Designing a nanobody against a lithostathine-1-beta-like protein

The target is the lithostathine-1-beta-like protein of Saccostrea cucullata, possibly a single domain of it: MQTKLLFSIGIVFGLSTLTNSKKVCEAGWVPYGDYCYYFSKAIRTFNDAVPSCYGVSAVLVEPNTIAEERWMLLQSVVRGIKNIWIGVTDLLENHTFVYISNGNNVQEAYNNWDKGQPDPGNTEHCVALADEYKGWHDYSCGQKFHFVCKKPKN

The starting nanobody, numbered sequentially along its chain, is: QVQLQESGGGLVQAGGSLRLSCAASGSISGIVKFDWDRQAPGKQRELVATIWPNGRTIYADSVKGRFTISRDNAKNTVYLQMNSLKPEDTAVYYCNAFQFKPGLGLVRYWGQGTQVTVSS

Folding the sequences together gives this model.
């Protein structure tokens, strides 16, 4: 029986733990790295998407790397999804786009703004990952898009 | 509807310490972050400290190194530990929280405030 690297610490922990404990995602969630992702079937406004993820013990996704973002785009395309809300907004700090989970200014962290984004106007406060542009665009928070929830594997 | 209730204020001598508490109740799901603000007599309200959902904290320069914000998720309570207090820390301290509400967007809730008085 082959044991993956993720269980090496458990092997050192003790001989009495002979059961092979596997971190998996629940039905309907897709694994990537150490996390589980839910690609919504419904479209919602940004303000509805955020609490929807909280309601399933997850957060609205905040892409941390280009690799994660490209994987999310591929998963979205195969599901027919063109735009997904991500956890980025300037509603919490006016005119400053931040990640909801930590308040970090996205200009000083990972971001993938499409050319000319965010729009300099004052009506688009929420951010979606758009397949057409392979990157981030700001939109009116009242637009309805699919969204992705992210939580750690159990 | 979220309700916030502060406690722990009072009179303290300069150099002393106080710990403020903010108990959150009601429909608290979806709260994004908590802030402590303060307002001294005749002055505008100012941000003192912030705690984000991932535990990251931000402090005003005037309190950095002296104040610590923390959160006990089991009790739905946010704390402000205030050390090395100075007379200029005298103010009413307000807990406030931000929540994304379906249909309404981002909503901010305020507590009623607790008085902190630092005597010289």
């Amino acid at each position: 029986m082959q044991t993956k690297l993720l269980f090496s610490i458990g092997i050192v922990f003790g001989l009495s733990t002979l059961t092979n404990s596997k971190k998996v995602c629940e039905a309907g969630w897709v694994p990537y790295g150490d996390y589980c992702y839910y690609f919504s079937k419904a479209i919602r406004t940004f303000n509805d998407a955020v609490p929807s993820c909280y309601g399933v013990s997850a957060v609205l996704v905040e892409p941390n790397t280009i690799a994660e973002e490209r994987w999310m785009l591929l998963q979205s395309v195969v599901r027919g999804i063109k735009n997904i809300w991500i956890g980025v907004t300037d509603l919490l700090e006016n005119h400053t786009f931040v990640y909801i989970s930590n308040g970090n200014n996205v200009q000083e962290a990972y971001n993938n703004w499409d050319k000319g984004q965010p729009d300099p106007g004052n009506t688009e406060h929420c951010v979606a990952l758009a397949d057409e542009y392979k990157g981030w665009h700001d939109y009116s928070c009242g637009q309805k898009f699919h969204f992705v929830c992210k939580k750690p594997k159990n | 509807q979220v309700q916030l209730q502060e406690s722990g204020g009072g009179l303290v001598q300069a150099g002393g310490s106080l710990r403020l508490s903010c108990a959150a109740s009601g429909s608290i799901s979806g709260i994004v972050k908590f802030d402590w603000d303060r307002q001294a007599p005749g002055k505008q309200r100012e941000l003192v400290a912030t705690i984000w959902p991932n535990g990251r904290t931000i402090y005003a320069d005037s309190v950095k190194g002296r104040f610590t914000i923390s959160r006990d998720n089991a009790k739905n309570t946010v704390y402000l530990q205030m050390n090395s207090l100075k007379p200029e820390d005298t103010a009413v301290y307000y807990c406030n929280a931000f929540q994304f509400k379906p249909g309404l967007g981002l909503v901010r809730y305020w507590g009623q405030g607790t008085q902190v008085t630092v005597s010289s």

All structures and binding effects described here are computed, not measured.

The first variant, N54T/L106Y, is a poorer predicted binder than the starting design, which remains the parent. In CDR2, threonine keeps the backbone hydrogen bond with target S101 and adds another to that residue's backbone, but loses touch with target N102. In CDR3, leucine lies against target L91 and L92, whereas tyrosine reaches only L91. Either loss could matter.

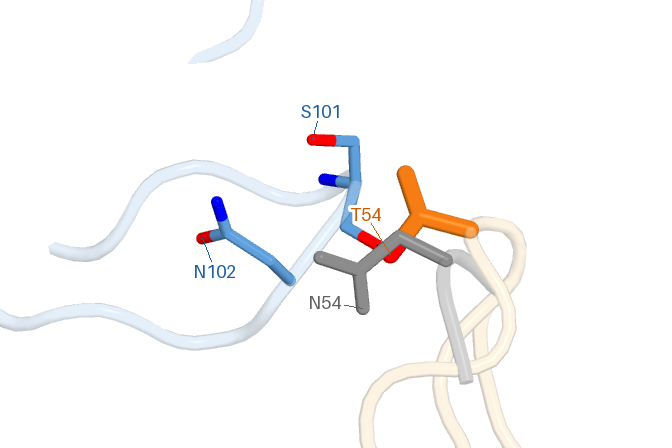
N54T beside target S101 and N102, with the old side chain gray, the new one orange and the target's residues blue. In every panel, a dashed line is a polar contact in that particular model; the description keeps to bonds found in a majority of the models.

R56D/F100H is predicted to bind far more weakly, and no reliable complex emerges. In the parent, R56 of CDR2 hydrogen-bonds to target N104 and the backbone of N102 and G103, while F100 of CDR3 rests among target F46, N47, V50, L91 and I100. Aspartate lacks arginine's reach and donor groups, and histidine is polar for such a greasy patch, so both changes are suspect.

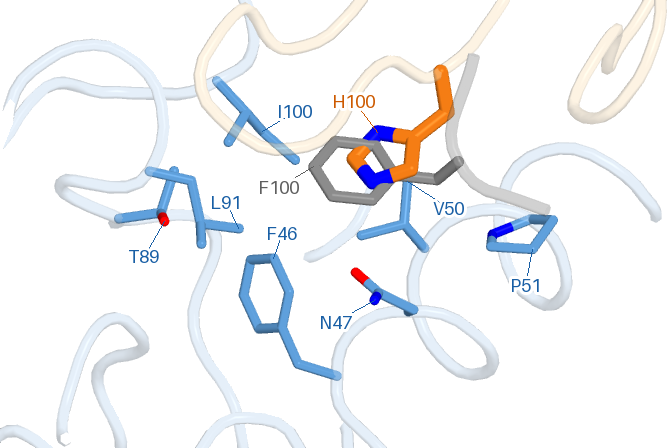
F100H with target F46, N47, V50, L91 and I100.

F100D alone makes a much poorer predicted binder, again without a dependable pose. Taking away the ring and setting a carboxylate against the target's hydrophobic side chains probably costs both packing and desolvation energy.

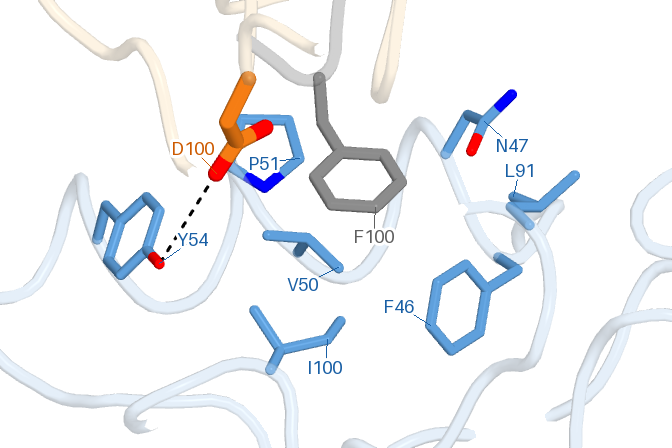
F100D with target F46, N47, V50, L91 and I100.

With G103N/L106E, the nanobody is predicted to bind more weakly. Asparagine preserves the backbone hydrogen bond from binder position 103 to target D48. Glutamate, however, only grazes target N47 and L91, where leucine sat against L91 and L92. A charge is an unlikely partner for those leucines, though the lost flexibility of glycine may also count.

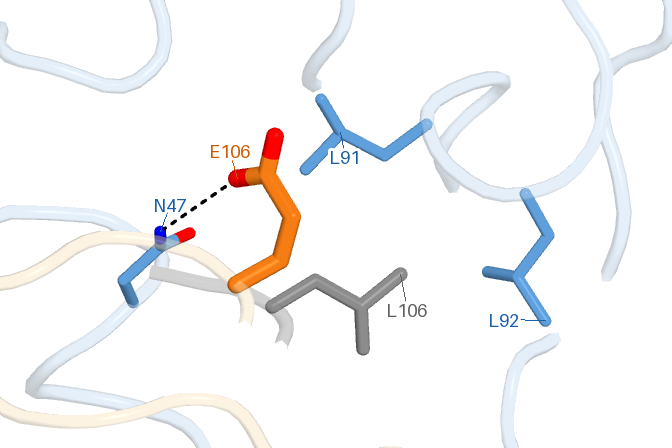
L106E near target N47, L91 and L92.

W52I/K101T gives a far poorer predicted binder, which cannot be placed on the target with confidence. The parent's W52, in CDR2, spreads across target L92 and the loop from I100 to G103, while its K101, in CDR3, just brushes target N47. Losing the broad indole is the likelier cause, although the two changes are not separated.

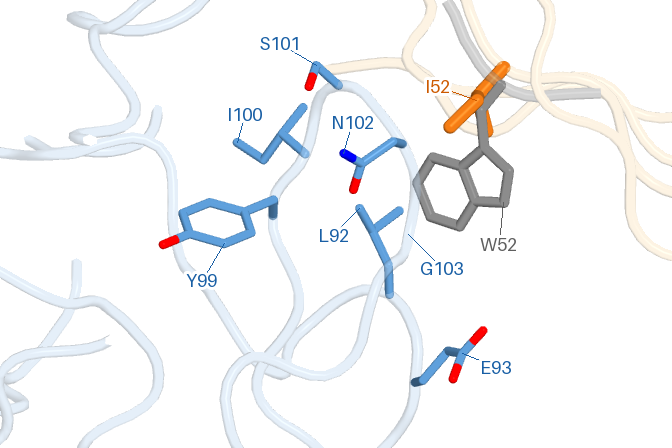
W52I laid onto the parent's pose, with target L92 and I100 to G103.

The conservative pair R56K/F100I is predicted to bind more weakly. Lysine retains the hydrogen bonds to target N102 and N104 but drops the one to G103. Isoleucine still meets target N47, V50 and I100, but no longer F46 or L91. The complex holds together, which suggests that a smaller hydrophobic side chain can partly stand in for the ring.

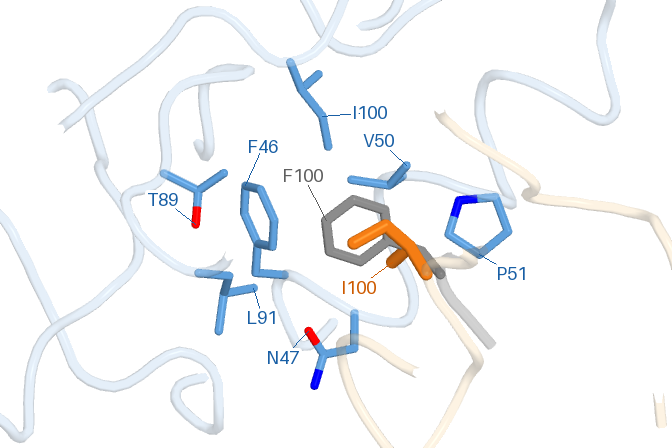
F100I with target F46, N47, V50, L91 and I100.

F100S is a much poorer predicted binder and yields no trustworthy pose. Serine is uncharged, so charge is not needed to spoil this position. Leaving the target's hydrophobic patch uncovered appears to be enough.

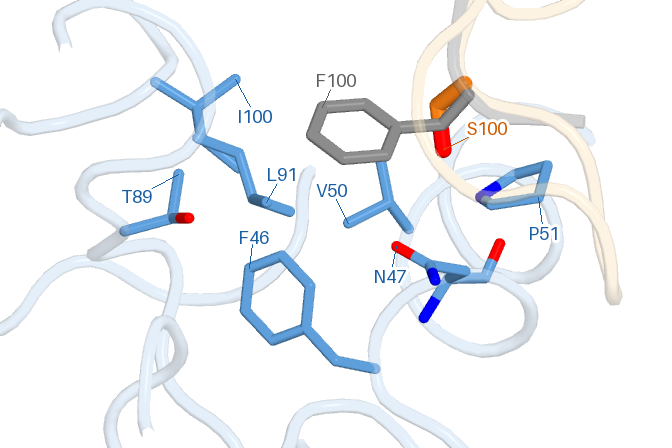
F100S laid onto the parent's pose, with target F46, V50, L91 and I100.

P53Y/P102R is predicted to bind more tightly and becomes the parent. In CDR2, proline touched target S101, whereas tyrosine extends to target Y54 and V59, good company for an aromatic ring. In CDR3, arginine keeps proline's contact with target P51 and adds a hydrogen bond to S52 on the same helical stretch. Binder V32 meanwhile shifts from target I100 to Y54. Both changes engage new surface, and either could supply the gain.

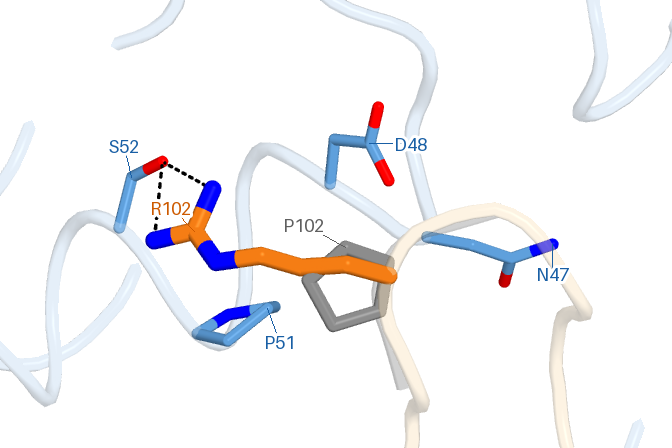
P102R beside target D48, P51 and S52.

I31L/R102P is a poorer predicted binder than this new parent. In CDR1, either side chain at position 31 only skims target Y54. The restored proline sits against target D48, giving up arginine's contacts with P51 and S52, and binder F98 loses target L92. This points to a useful role for arginine, though I31L may contribute.

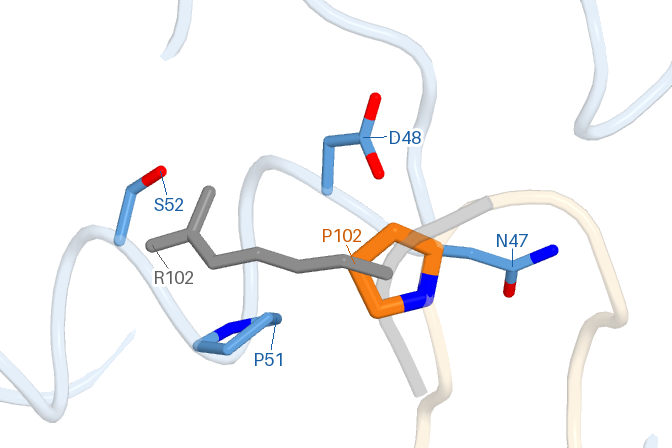
R102P with target D48, P51 and S52.

S29A leaves predicted binding about the same, and the parent is kept. Serine and alanine at this CDR1 position both make only glancing contact with target P51 and Y54, so the hydroxyl seems to do little here.

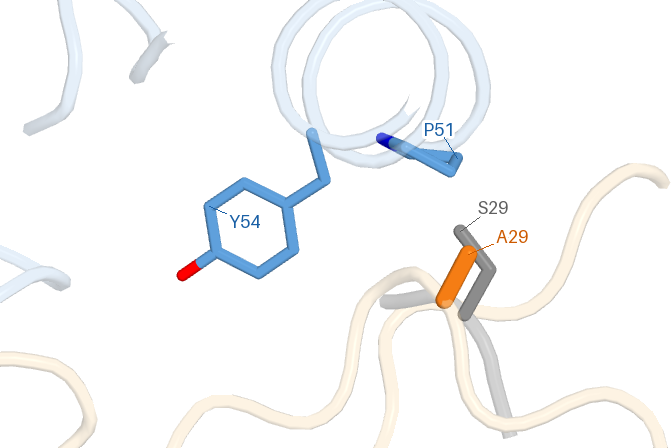
S29A near target P51 and Y54.

L106H is likewise predicted to bind about as well as the parent and is not adopted. Histidine keeps target L91 but lets go of L92, while binder F98 picks up L91 and binder V32 loses target Y54. Contact between binder position 106 and target L92 is apparently dispensable, so its loss may not explain the earlier tyrosine and glutamate variants.

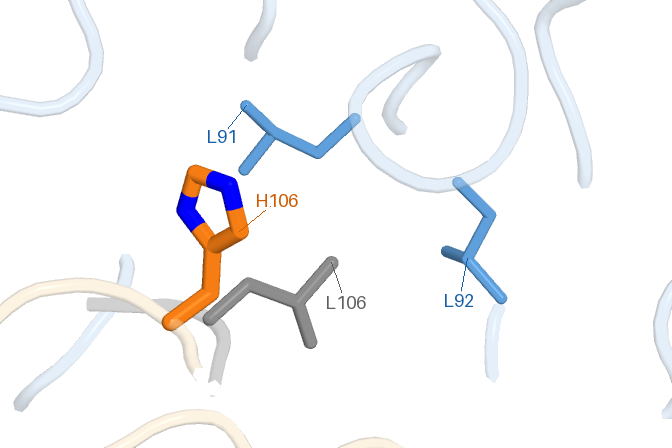
L106H beside target L91 and L92.

V32Y makes no real difference to predicted binding, so valine stays. The larger CDR1 side chain trades target Y54 for L92 and I100, and binder F98 loses L92. Binder S29 also gains hydrogen bonds to the backbone of target P51 and G55. The rearrangement seems to win about as much as it gives away.

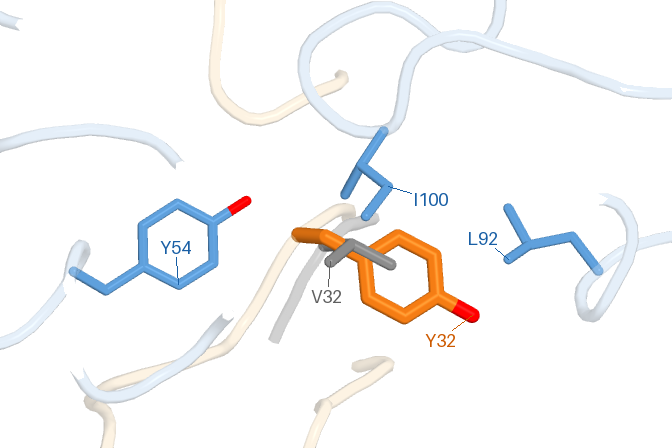
V32Y among target Y54, L92 and I100.

G105N yields a poorer predicted binder. Neither residue does more than brush target N47, but nearby binder G103 loses its backbone hydrogen bond to target D48. Glycine may allow a CDR3 conformation that a side chain disturbs.

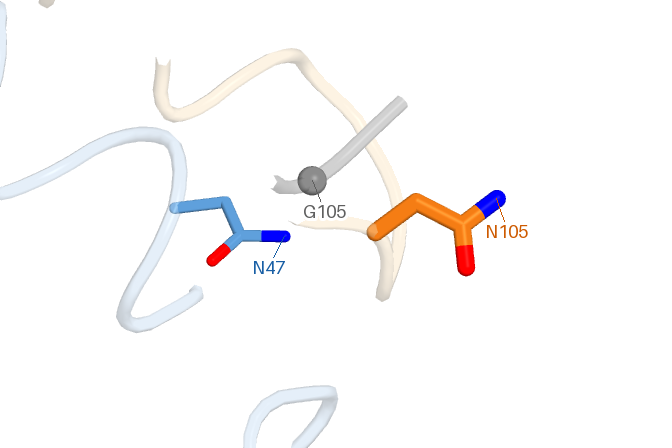
G105N beside target N47.

Carrying R56Y, the nanobody is predicted to bind more weakly. Tyrosine still lies against target N102 but loses arginine's hydrogen bonds to that residue's backbone and to N104. Binder W52 and N54 gain bonds to the same target loop, while CDR3 loses those to target S52 and D48. This polar loop seems better served by a long, flexible donor than by a ring.

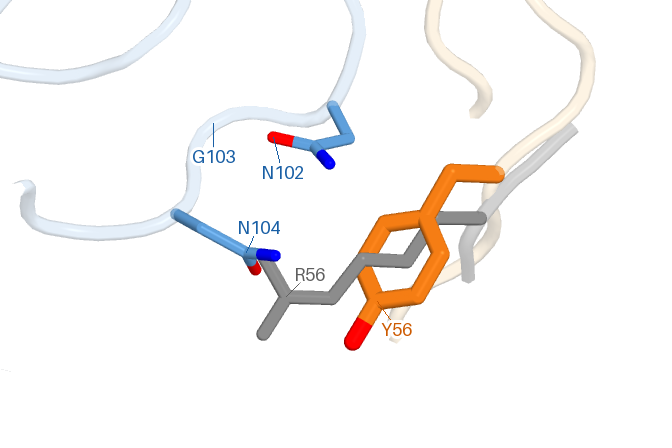
R56Y with target N102, G103 and N104.

N54S/L104G is a better predicted binder and takes over as the parent. Serine keeps the backbone pairing with target S101 and adds a hydrogen bond to that residue's backbone, as threonine did, but also stays in contact with N102. In CDR3, leucine had no lasting target contact, whereas the glycine backbone hydrogen-bonds to target N47, perhaps because the loop can bend more freely. Binder S29 also gains a bond to the backbone of target P51. The credit cannot be divided between the two changes.

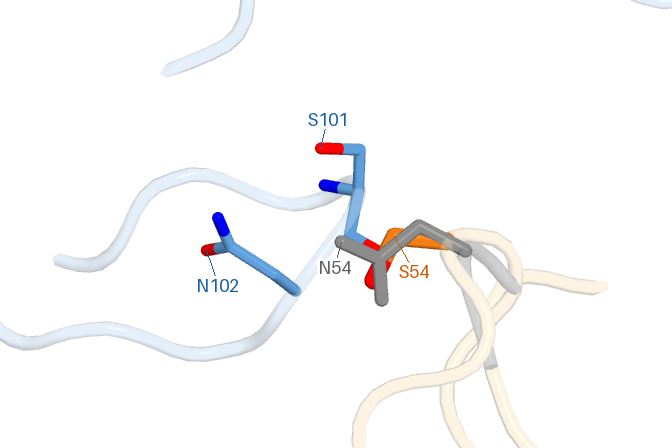
N54S beside target S101 and N102.

Y53R/G105D is predicted to bind more weakly than that parent. Arginine still reaches target Y54 but loses tyrosine's contact with V59 and its backbone hydrogen bond with S101. Aspartate only grazes target N47, and binder S29 loses its bond to target P51. A less fitting side chain at binder position 53 and the removal of glycine at 105 are both plausible causes.

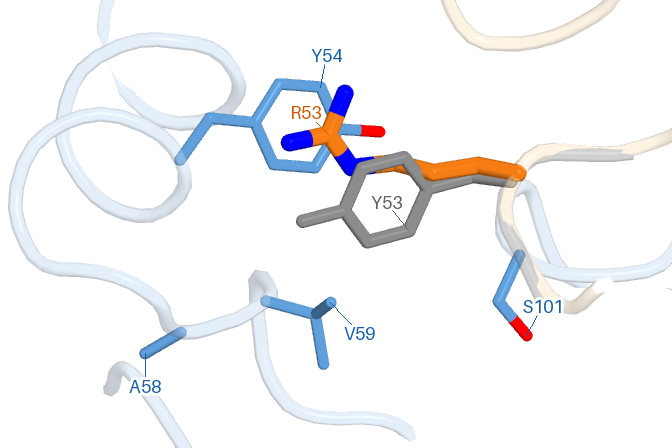
Y53R with target Y54, V59 and S101.

R56K/R102P makes a poorer predicted binder. Lysine keeps the hydrogen bond to target N104 but not the one to the N102 backbone. Proline still touches target P51 but loses arginine's bonds to the P51 backbone and to S52. Each arginine's branched donor group probably makes bonds that its replacement cannot, though their separate worth is unresolved.

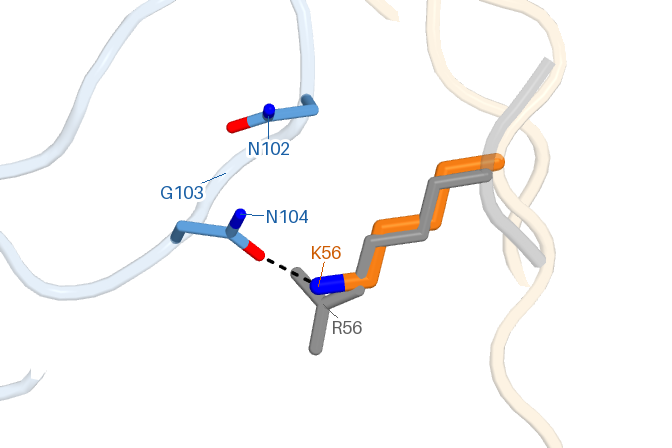
R56K with target N102, G103 and N104.

S29A, made in the current parent, is predicted to bind more tightly and is kept. Serine here hydrogen-bonds to the backbone of target P51, whereas alanine makes nonpolar contact with that proline. Binder V32 regains target I100, and binder F100 loses target N47. The same change was neutral before N54S/L104G, so its value seems to depend on how the loops sit, and a snug methyl may now be worth more than the hydrogen bond.

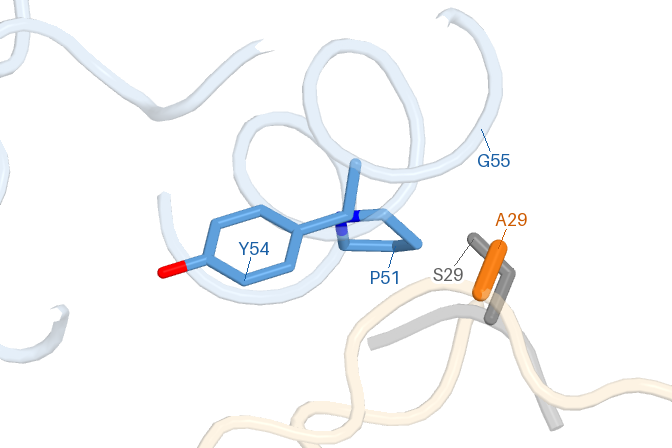
S29A with target P51, Y54 and G55.

The best design overall carries S29A/P53Y/N54S/P102R/L104G and is predicted to bind far more tightly than the start, with a confidently modelled interface: QVQLQESGGGLVQAGGSLRLSCAASGSIAGIVKFDWDRQAPGKQRELVATIWYSGRTIYADSVKGRFTISRDNAKNTVYLQMNSLKPEDTAVYYCNAFQFKRGGGLVRYWGQGTQVTVSS

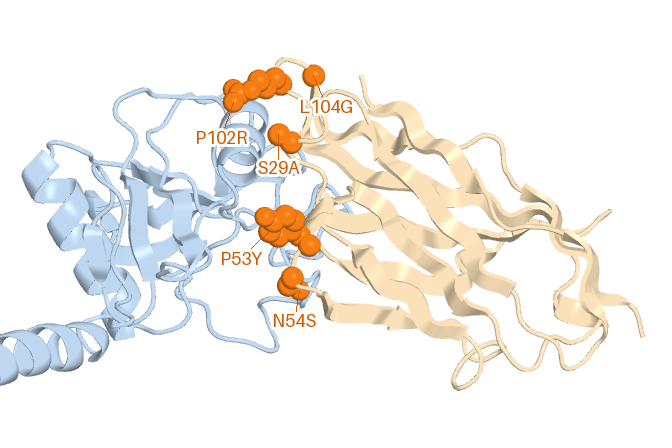
The final complex, with the target pale blue, the binder pale orange and the side chains that differ from the start as orange spheres.

The predictions favor a binder that covers this target's hydrophobic surface with rings and meets the polar edges with hydrogen bonds. Binder F100, against target F46, V50 and I100, has the clearest support, and small polar or acidic replacements should be avoided. Binder W52, across target L92 and the I100 to G103 loop, also looks central, as does Y53 against target Y54 and V59, though neither was changed alone. Arginine is favored at binder position 56, for target N102 and N104, and at 102, for target P51 and S52, even though the latter ends up close to the like charge of target R44.

Elsewhere the predictions lean toward small residues in the binder: serine at 54 beside target S101, alanine at 29 once it can rest on target P51, and glycines from 103 to 105, where the backbone approaches target N47 and D48. Binder positions 32 and 106 allow some variety, accepting tyrosine and histidine respectively. Every variant that introduces an acidic residue is a poorer predicted binder, although only F100D tests that in isolation.